# A nanobody against an alanine-rich helix of a Herminiimonas GTPase

An arginine capped the site studied here, a short, alanine-rich helix flanked by proline-containing loops in a GTPase from Herminiimonas sp. The binder was a nanobody, numbered sequentially along its chain. All structures were computed, and each effect came from comparing predicted interfaces, with nothing measured.

Target sequence: MTACTLVAGGSGTQRQAAIAARIDPQVGTAVILEGLHDAGSPLASAIATPLLQVTTIAVGCPCCGDGLVMRVTLDRVLRRQPATLYVSLADATHVPHFQQYLRAPPYAALVSLCPVVDCDA

Starting nanobody: EVQLVESGGGVVQPGGSLRLSCVASRIDVSRSGFAWYRQTPGNQRDWLATISRILLKFYADSVKGRFTVSRDNAKNTVYLQMNSLRPEDTALYYCRDEIEEYWGQGTLVTVSS

Initially, the nanobody's framework residues Tyr37 and Trp47 lay against the start of the target helix, with Trp47 also reaching target Ser41 and Pro42. CDR2 covered target Ala20, Ala21 and Pro25, while CDR3 met target Arg22. Each variant was made by mutating the incumbent, the best nanobody so far, and was compared with it.

## CDR1 and the helix face

The first variant had arginine in place of Gly33, lysine in place of Arg53, leucine in place of Tyr59 and valine in place of Ile99, and it came out behind in the prediction. Gly33 and Arg53 had grazed target Ala21, Tyr59 had brushed target Ser45, and Ile99 had rested on target Arg22. No reliable pose emerged, so no single mutation could be blamed.

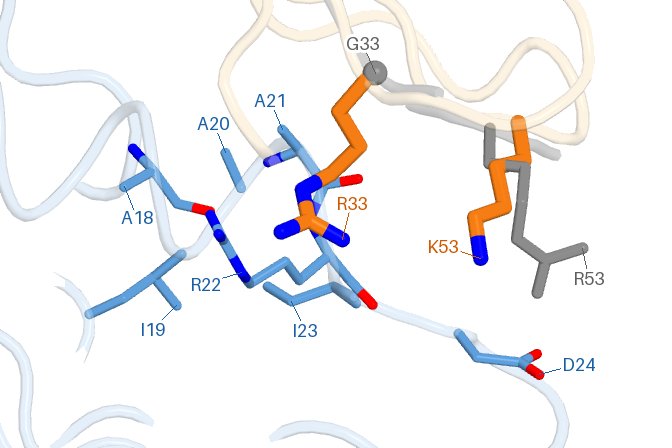
Arginine in place of Gly33 and lysine in place of Arg53, overlaid on the earlier pose near target Ala21 and Asp24, with old side chains gray, new ones orange and target residues blue. Each close-up shows one of several predicted models, with close polar atoms joined by dashes; the text follows the consensus of the predictions, so the two can differ.

With leucine in place of Gly33 alone, the modelled interaction got weaker. The light touch on target Ala21 gave way to an uncertain placement. Glycine has no side chain, and this position probably lay too close to the helix to accommodate one.

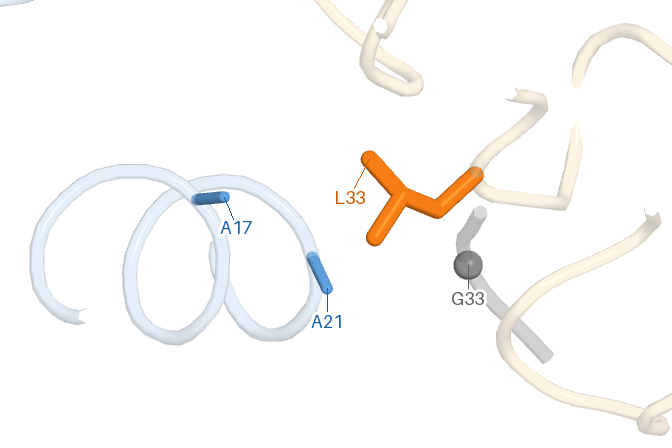
Leucine in place of Gly33, with target Ala17 and Ala21.

Arginine in place of Gly33, together with isoleucine in place of Phe58, had a negative predicted effect. The phenylalanine had lain against target Ala20, and the variant lacked a dependable pose. Crowding at position 33, loss of the ring, or both could have been responsible, and the starting design remained the incumbent.

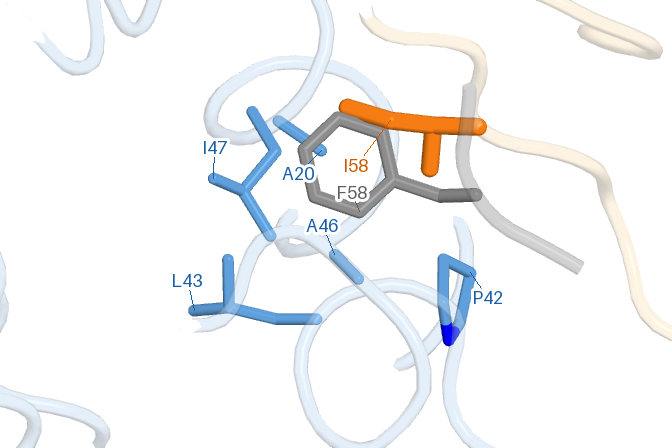
Isoleucine in place of Phe58, with target Ala20, Pro42 and Leu43.

## The loop after the helix and the CDR3 edge

Proline in place of Ile54 came out ahead in the prediction and was carried forward. Isoleucine had reached only target Pro25, whereas proline lay along Ile23, Asp24 and Pro25. The nanobody's Ser52 also gained a hydrogen bond to the backbone of target Ile23, and its Leu56 settled against that residue. Proline restricts the backbone and may have shaped CDR2 to fit this loop.

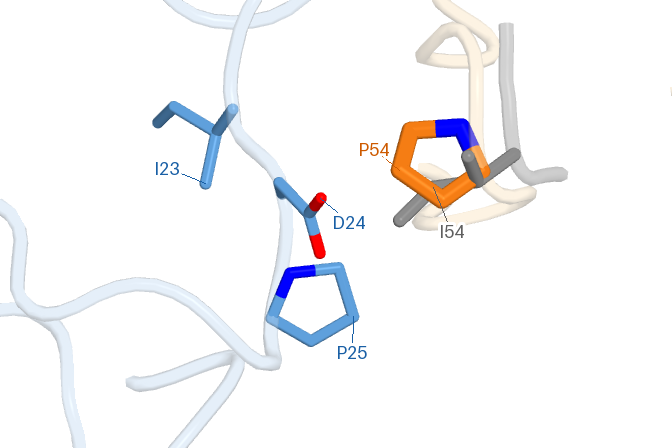
Proline in place of Ile54, with target Ile23, Asp24 and Pro25.

Threonine in place of Lys57 and glutamine in place of Glu101 strengthened the modelled interaction, and both entered the incumbent. Position 57 had no lasting target contact either way. Glu101 had skirted target Arg22, Val117 and Asp118, while Gln101 hydrogen-bonded to the Asp118 backbone, although the nanobody's Trp47 lost target Thr13. A neutral amide plausibly suited the neighbourhood of an aspartate better than an acid, but neither mutation was tested alone.

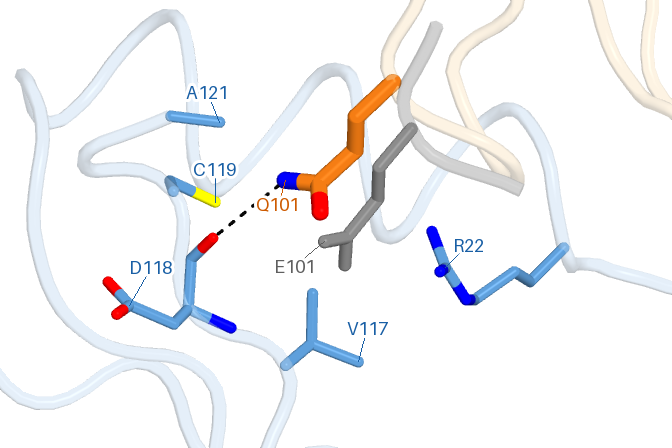
Glutamine in place of Glu101, with target Arg22, Val117 and Asp118.

The predicted effect of isoleucine in place of Pro54, with histidine in place of Glu100, was strongly negative. Proline, by then touching only target Asp24, gave way to a side chain reaching both Asp24 and Pro25, and the nanobody's Trp47 regained target Thr13. Neither residue at position 100 held a contact. The contacts did not explain the decline.

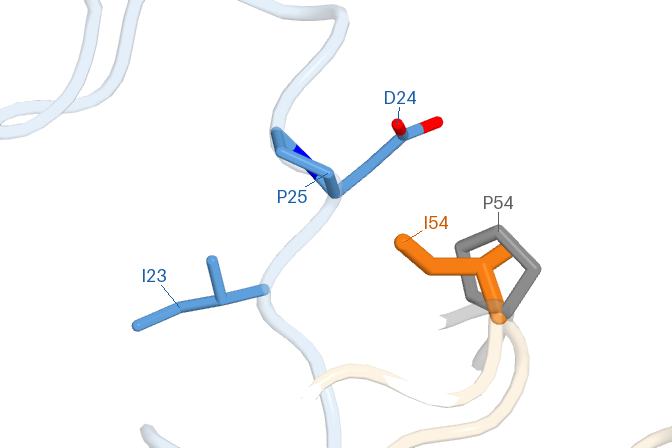
Isoleucine in place of Pro54, with target Ile23, Asp24 and Pro25.

A variant with lysine in place of Ser52 and asparagine in place of Pro54 came out far behind in the prediction. Serine had sat against target Ala21 and bonded to the Ile23 backbone, while proline had met target Asp24. The model could no longer place the nanobody reliably, perhaps because a long, charged side chain did not fit the serine's space.

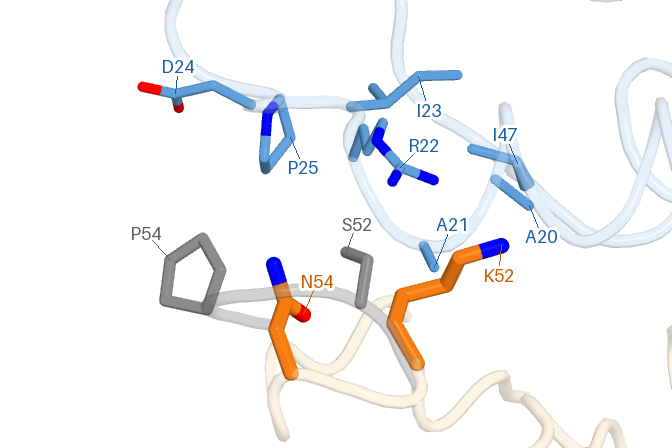
Lysine in place of Ser52 and asparagine in place of Pro54, with target Ala21, Ile23 and Asp24.

## CDR2 between the helix and the loops

The modelled interaction became much weaker with serine in place of Gly33, leucine in place of Phe58, phenylalanine in place of Tyr59 and glutamine in place of Glu98. Gly33 had grazed target Ala21, and Phe58 had covered target Ala20, Leu43 and Ala48. Glu98 had lain on target Ala17 and Ala21, with a backbone hydrogen bond to Arg22, while Tyr59 had no stable partner. With several contact residues altered and no trustworthy pose, the cause stayed unresolved.

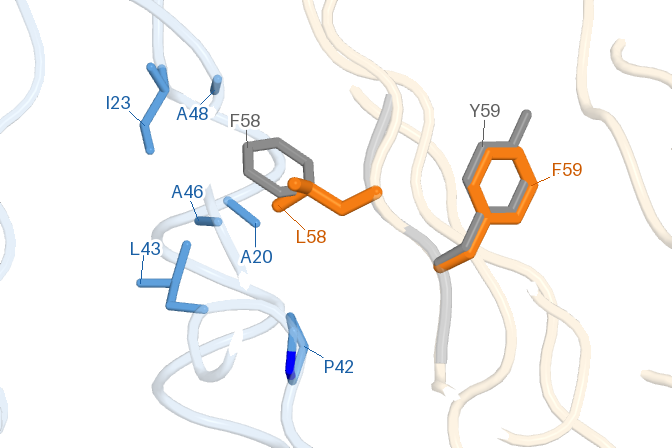
Leucine in place of Phe58 and phenylalanine in place of Tyr59, overlaid on the earlier pose near target Ala20, Leu43 and Ala48.

Tryptophan in place of Phe34, isoleucine in place of both Arg53 and Pro54, and valine in place of Ile99 together had a positive predicted effect, and all four were retained. The pose shifted, and both isoleucines met target Pro25, replacing Arg53's backbone bond to target Ala21 and Pro54's contact with target Asp24. Position 34 stayed clear of the target, and position 99 stayed on target Arg22.

Elsewhere in the nanobody, Gly33 now bonded backbone to backbone with target Ala21, Trp47 moved from target Ser41 and Pro42 to Thr13 and Gln14, and Thr50 left target Ala20. Paired aliphatic side chains would suit a nonpolar proline ring, but the credit belonged to the combination. The preference at position 54 apparently depended on its surroundings.

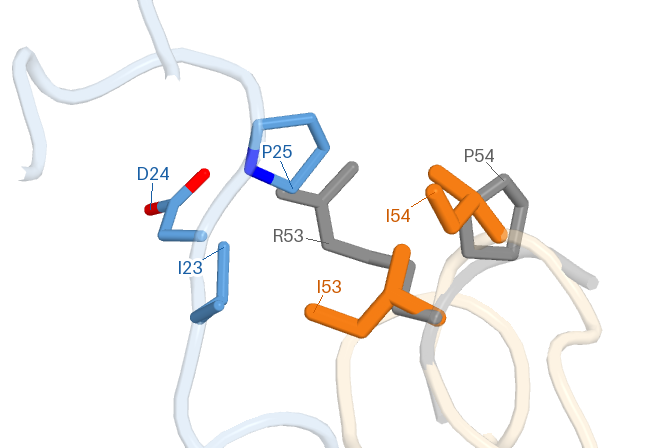
Isoleucine in place of Arg53 and Pro54, with the old binder overlaid on the new pose near target Ile23, Asp24 and Pro25.

Arginine in place of Ser52 and valine in place of Phe58 left the variant far behind in the prediction. Ser52 had rested on target Ala20, and Phe58 had spanned target Gln16, Ala17, Ala20, Pro42 and Leu43. No convincing pose remained. Valine was probably too short to bridge helix and loop, and arginine may have added crowding.

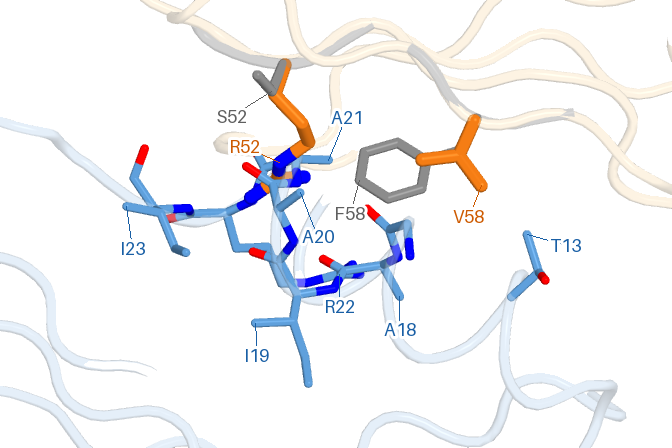
Valine in place of Phe58 and arginine in place of Ser52, overlaid on the earlier pose near target Ala17, Ala20 and Ala21.

Threonine in place of Phe58, combined with tryptophan in place of Arg96, weakened the modelled interaction greatly. Arg96 had stood near the similarly charged target Arg22, so its removal might have relieved repulsion. However, the variant also gave up the broad contact of Phe58 for a small, polar side chain, and its placement became unreliable. The effect at position 96 could not be separated out.

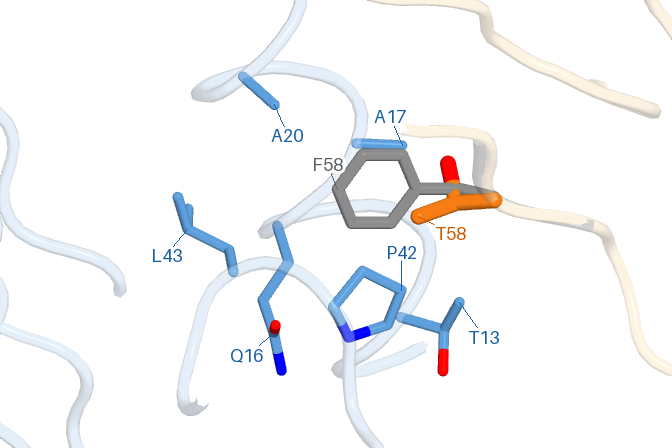
Threonine in place of Phe58, overlaid on the earlier pose near target Ala17, Ala20, Pro42 and Leu43.

For tyrosine in place of Ile53 and valine in place of Leu56, the predicted effect was strongly negative. The pose moved, with Tyr53 trading target Pro25 for Arg22 and a backbone bond to Ala21. Val56 reached target Pro25, whereas leucine had skimmed Pro42 and Ala46. The nanobody's Trp47, Thr50 and Ser52 changed contacts, and Gly33 lost its bond to target Ala21, suggesting that the new seating was poorer.

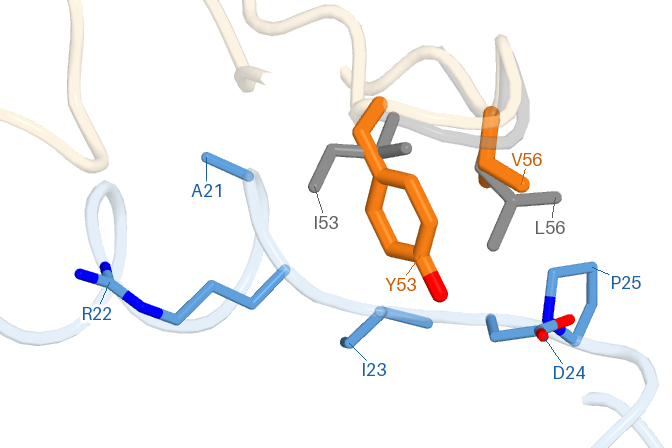
Tyrosine in place of Ile53 and valine in place of Leu56, with the old binder overlaid on the new pose near target Ala21, Arg22 and Pro25.

With threonine in place of Asp28 and phenylalanine in place of Leu56, the variant came out ahead in the prediction and became the incumbent. Position 28 made no persistent contact before or after. Where leucine had only brushed target Pro42 and Ala46, phenylalanine lay against both and against Leu43. Fuller coverage of this nonpolar patch was the likelier explanation, though it was not isolated.

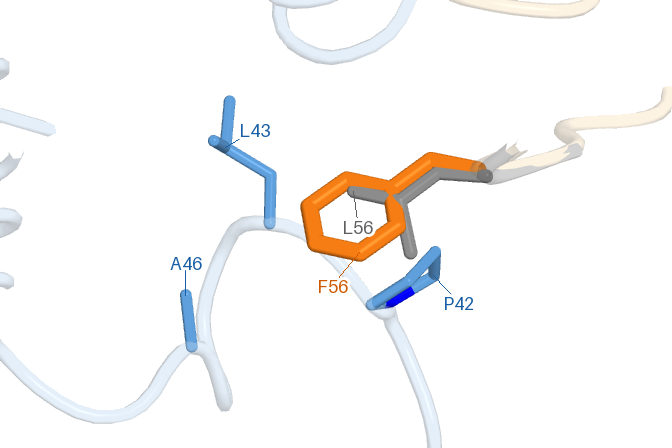
Phenylalanine in place of Leu56, with target Pro42, Leu43 and Ala46.

## Around the helix alanines

Proline in place of Gly33 and tryptophan in place of Tyr59 made the modelled interaction far weaker. Glycine had held the backbone bond to target Ala21, while tyrosine had only grazed target Thr13. No secure pose was found. Proline adds bulk and lacks a backbone NH, either of which could have disrupted this close approach.

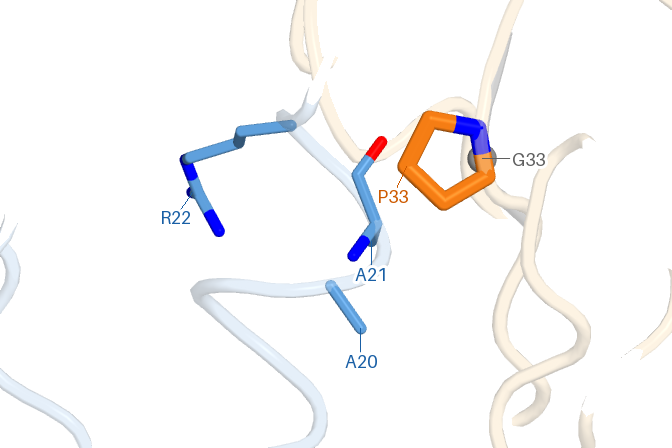
Proline in place of Gly33, overlaid on the earlier pose near target Ala20, Ala21 and Arg22.

A large negative predicted effect followed tyrosine in place of Gly33 and phenylalanine in place of Ile53. These positions had supplied the bond to target Ala21 and a contact with target Pro25, and the variant could not be positioned with confidence. Two added rings may have exceeded the room at the helix end.

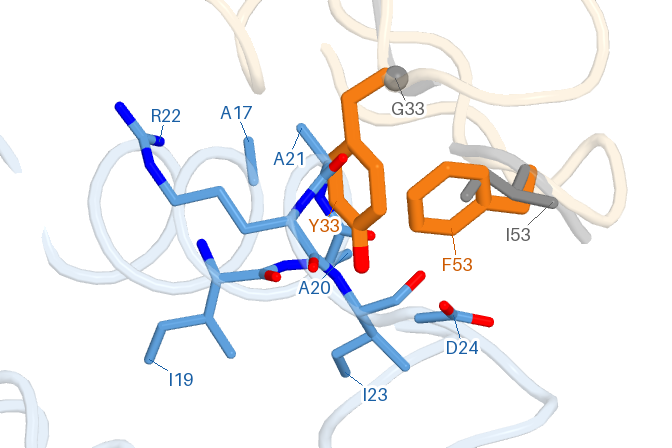
Tyrosine in place of Gly33 and phenylalanine in place of Ile53, overlaid on the earlier pose near target Ala21, Arg22 and Asp24.

Leucine in place of Ser52 came out behind in the prediction. It added target Ala21 to serine's contact with Ala20, but the pose shifted. The nanobody lost the Gly33 bond to target Ala21, the Trp47 contact with target Ala17 and the Ile53 contact with target Pro25. The larger side chain seemed to displace its neighbours from the target.

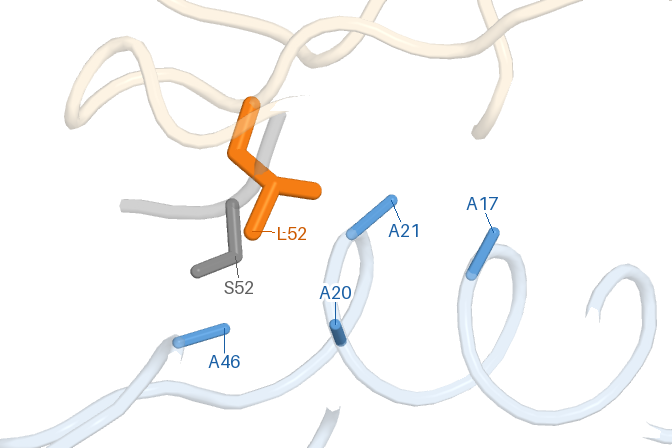
Leucine in place of Ser52, with target Ala17, Ala20 and Ala21.

The modelled interaction got much weaker with tryptophan in place of Phe58 and isoleucine in place of Val99. Phenylalanine had reached target Thr13, Gln16, Ala17, Ala20, Pro42 and Leu43, but tryptophan kept only the alanines, and the nanobody's Phe56 lost target Leu43. Ile99 pressed on target Arg22, which valine had just skimmed. A poor fit of the larger ring was the more plausible cause.

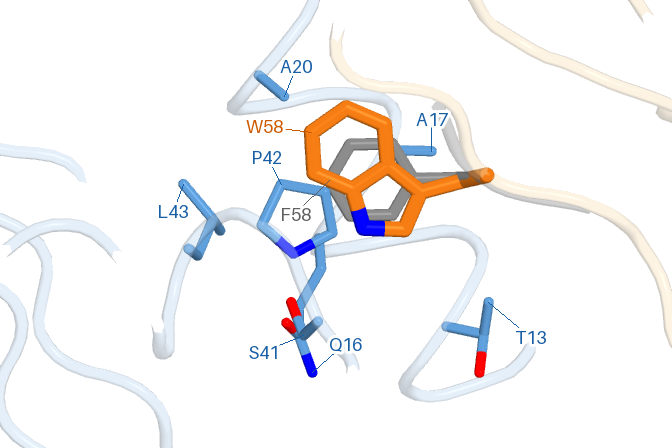
Tryptophan in place of Phe58, with target Ala17, Ala20, Pro42 and Leu43.

## The resulting interface

The best design was the variant that introduced Thr28 and Phe56, which also inherited Trp34, Ile53, Thr57, Val99 and Gln101, with position 54 back to isoleucine. It came out far ahead of the start in the prediction, with a confidently modelled interface.

Final nanobody: EVQLVESGGGVVQPGGSLRLSCVASRITVSRSGWAWYRQTPGNQRDWLATISIILFTFYADSVKGRFTVSRDNAKNTVYLQMNSLRPEDTALYYCRDEVEQYWGQGTLVTVSS

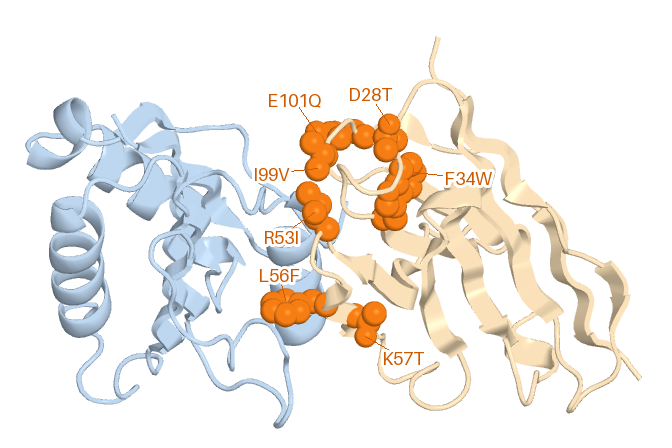
The final complex, with the target pale blue, the binder pale orange and side chains differing from the start as orange spheres.

The predictions favored a binder with small residues close to the helix and hydrophobic ones around it. Gly33 bonded to the backbone of target Ala21, Ser52 fitted against target Ala20, and Thr50 met target Ala17. Trp47 covered target Thr13, Gln14 and Ala17, while Phe58 bridged the helix to target Pro42 and Leu43, beside Phe56. Aliphatic Ile53 and Ile54 suited target Pro25, although proline served at position 54 in an earlier pose.

The nanobody's Glu98 supplied an acid for a salt bridge with target Arg22. Like charges remained between its Arg96 and target Arg22, and between its Asp61 and target Asp38, and neither was tested alone. The predictions argued against replacing Gly33, enlarging Ser52, placing an aromatic ring at position 53 or exchanging Phe58, though among these only the leucines at positions 33 and 52 were examined singly.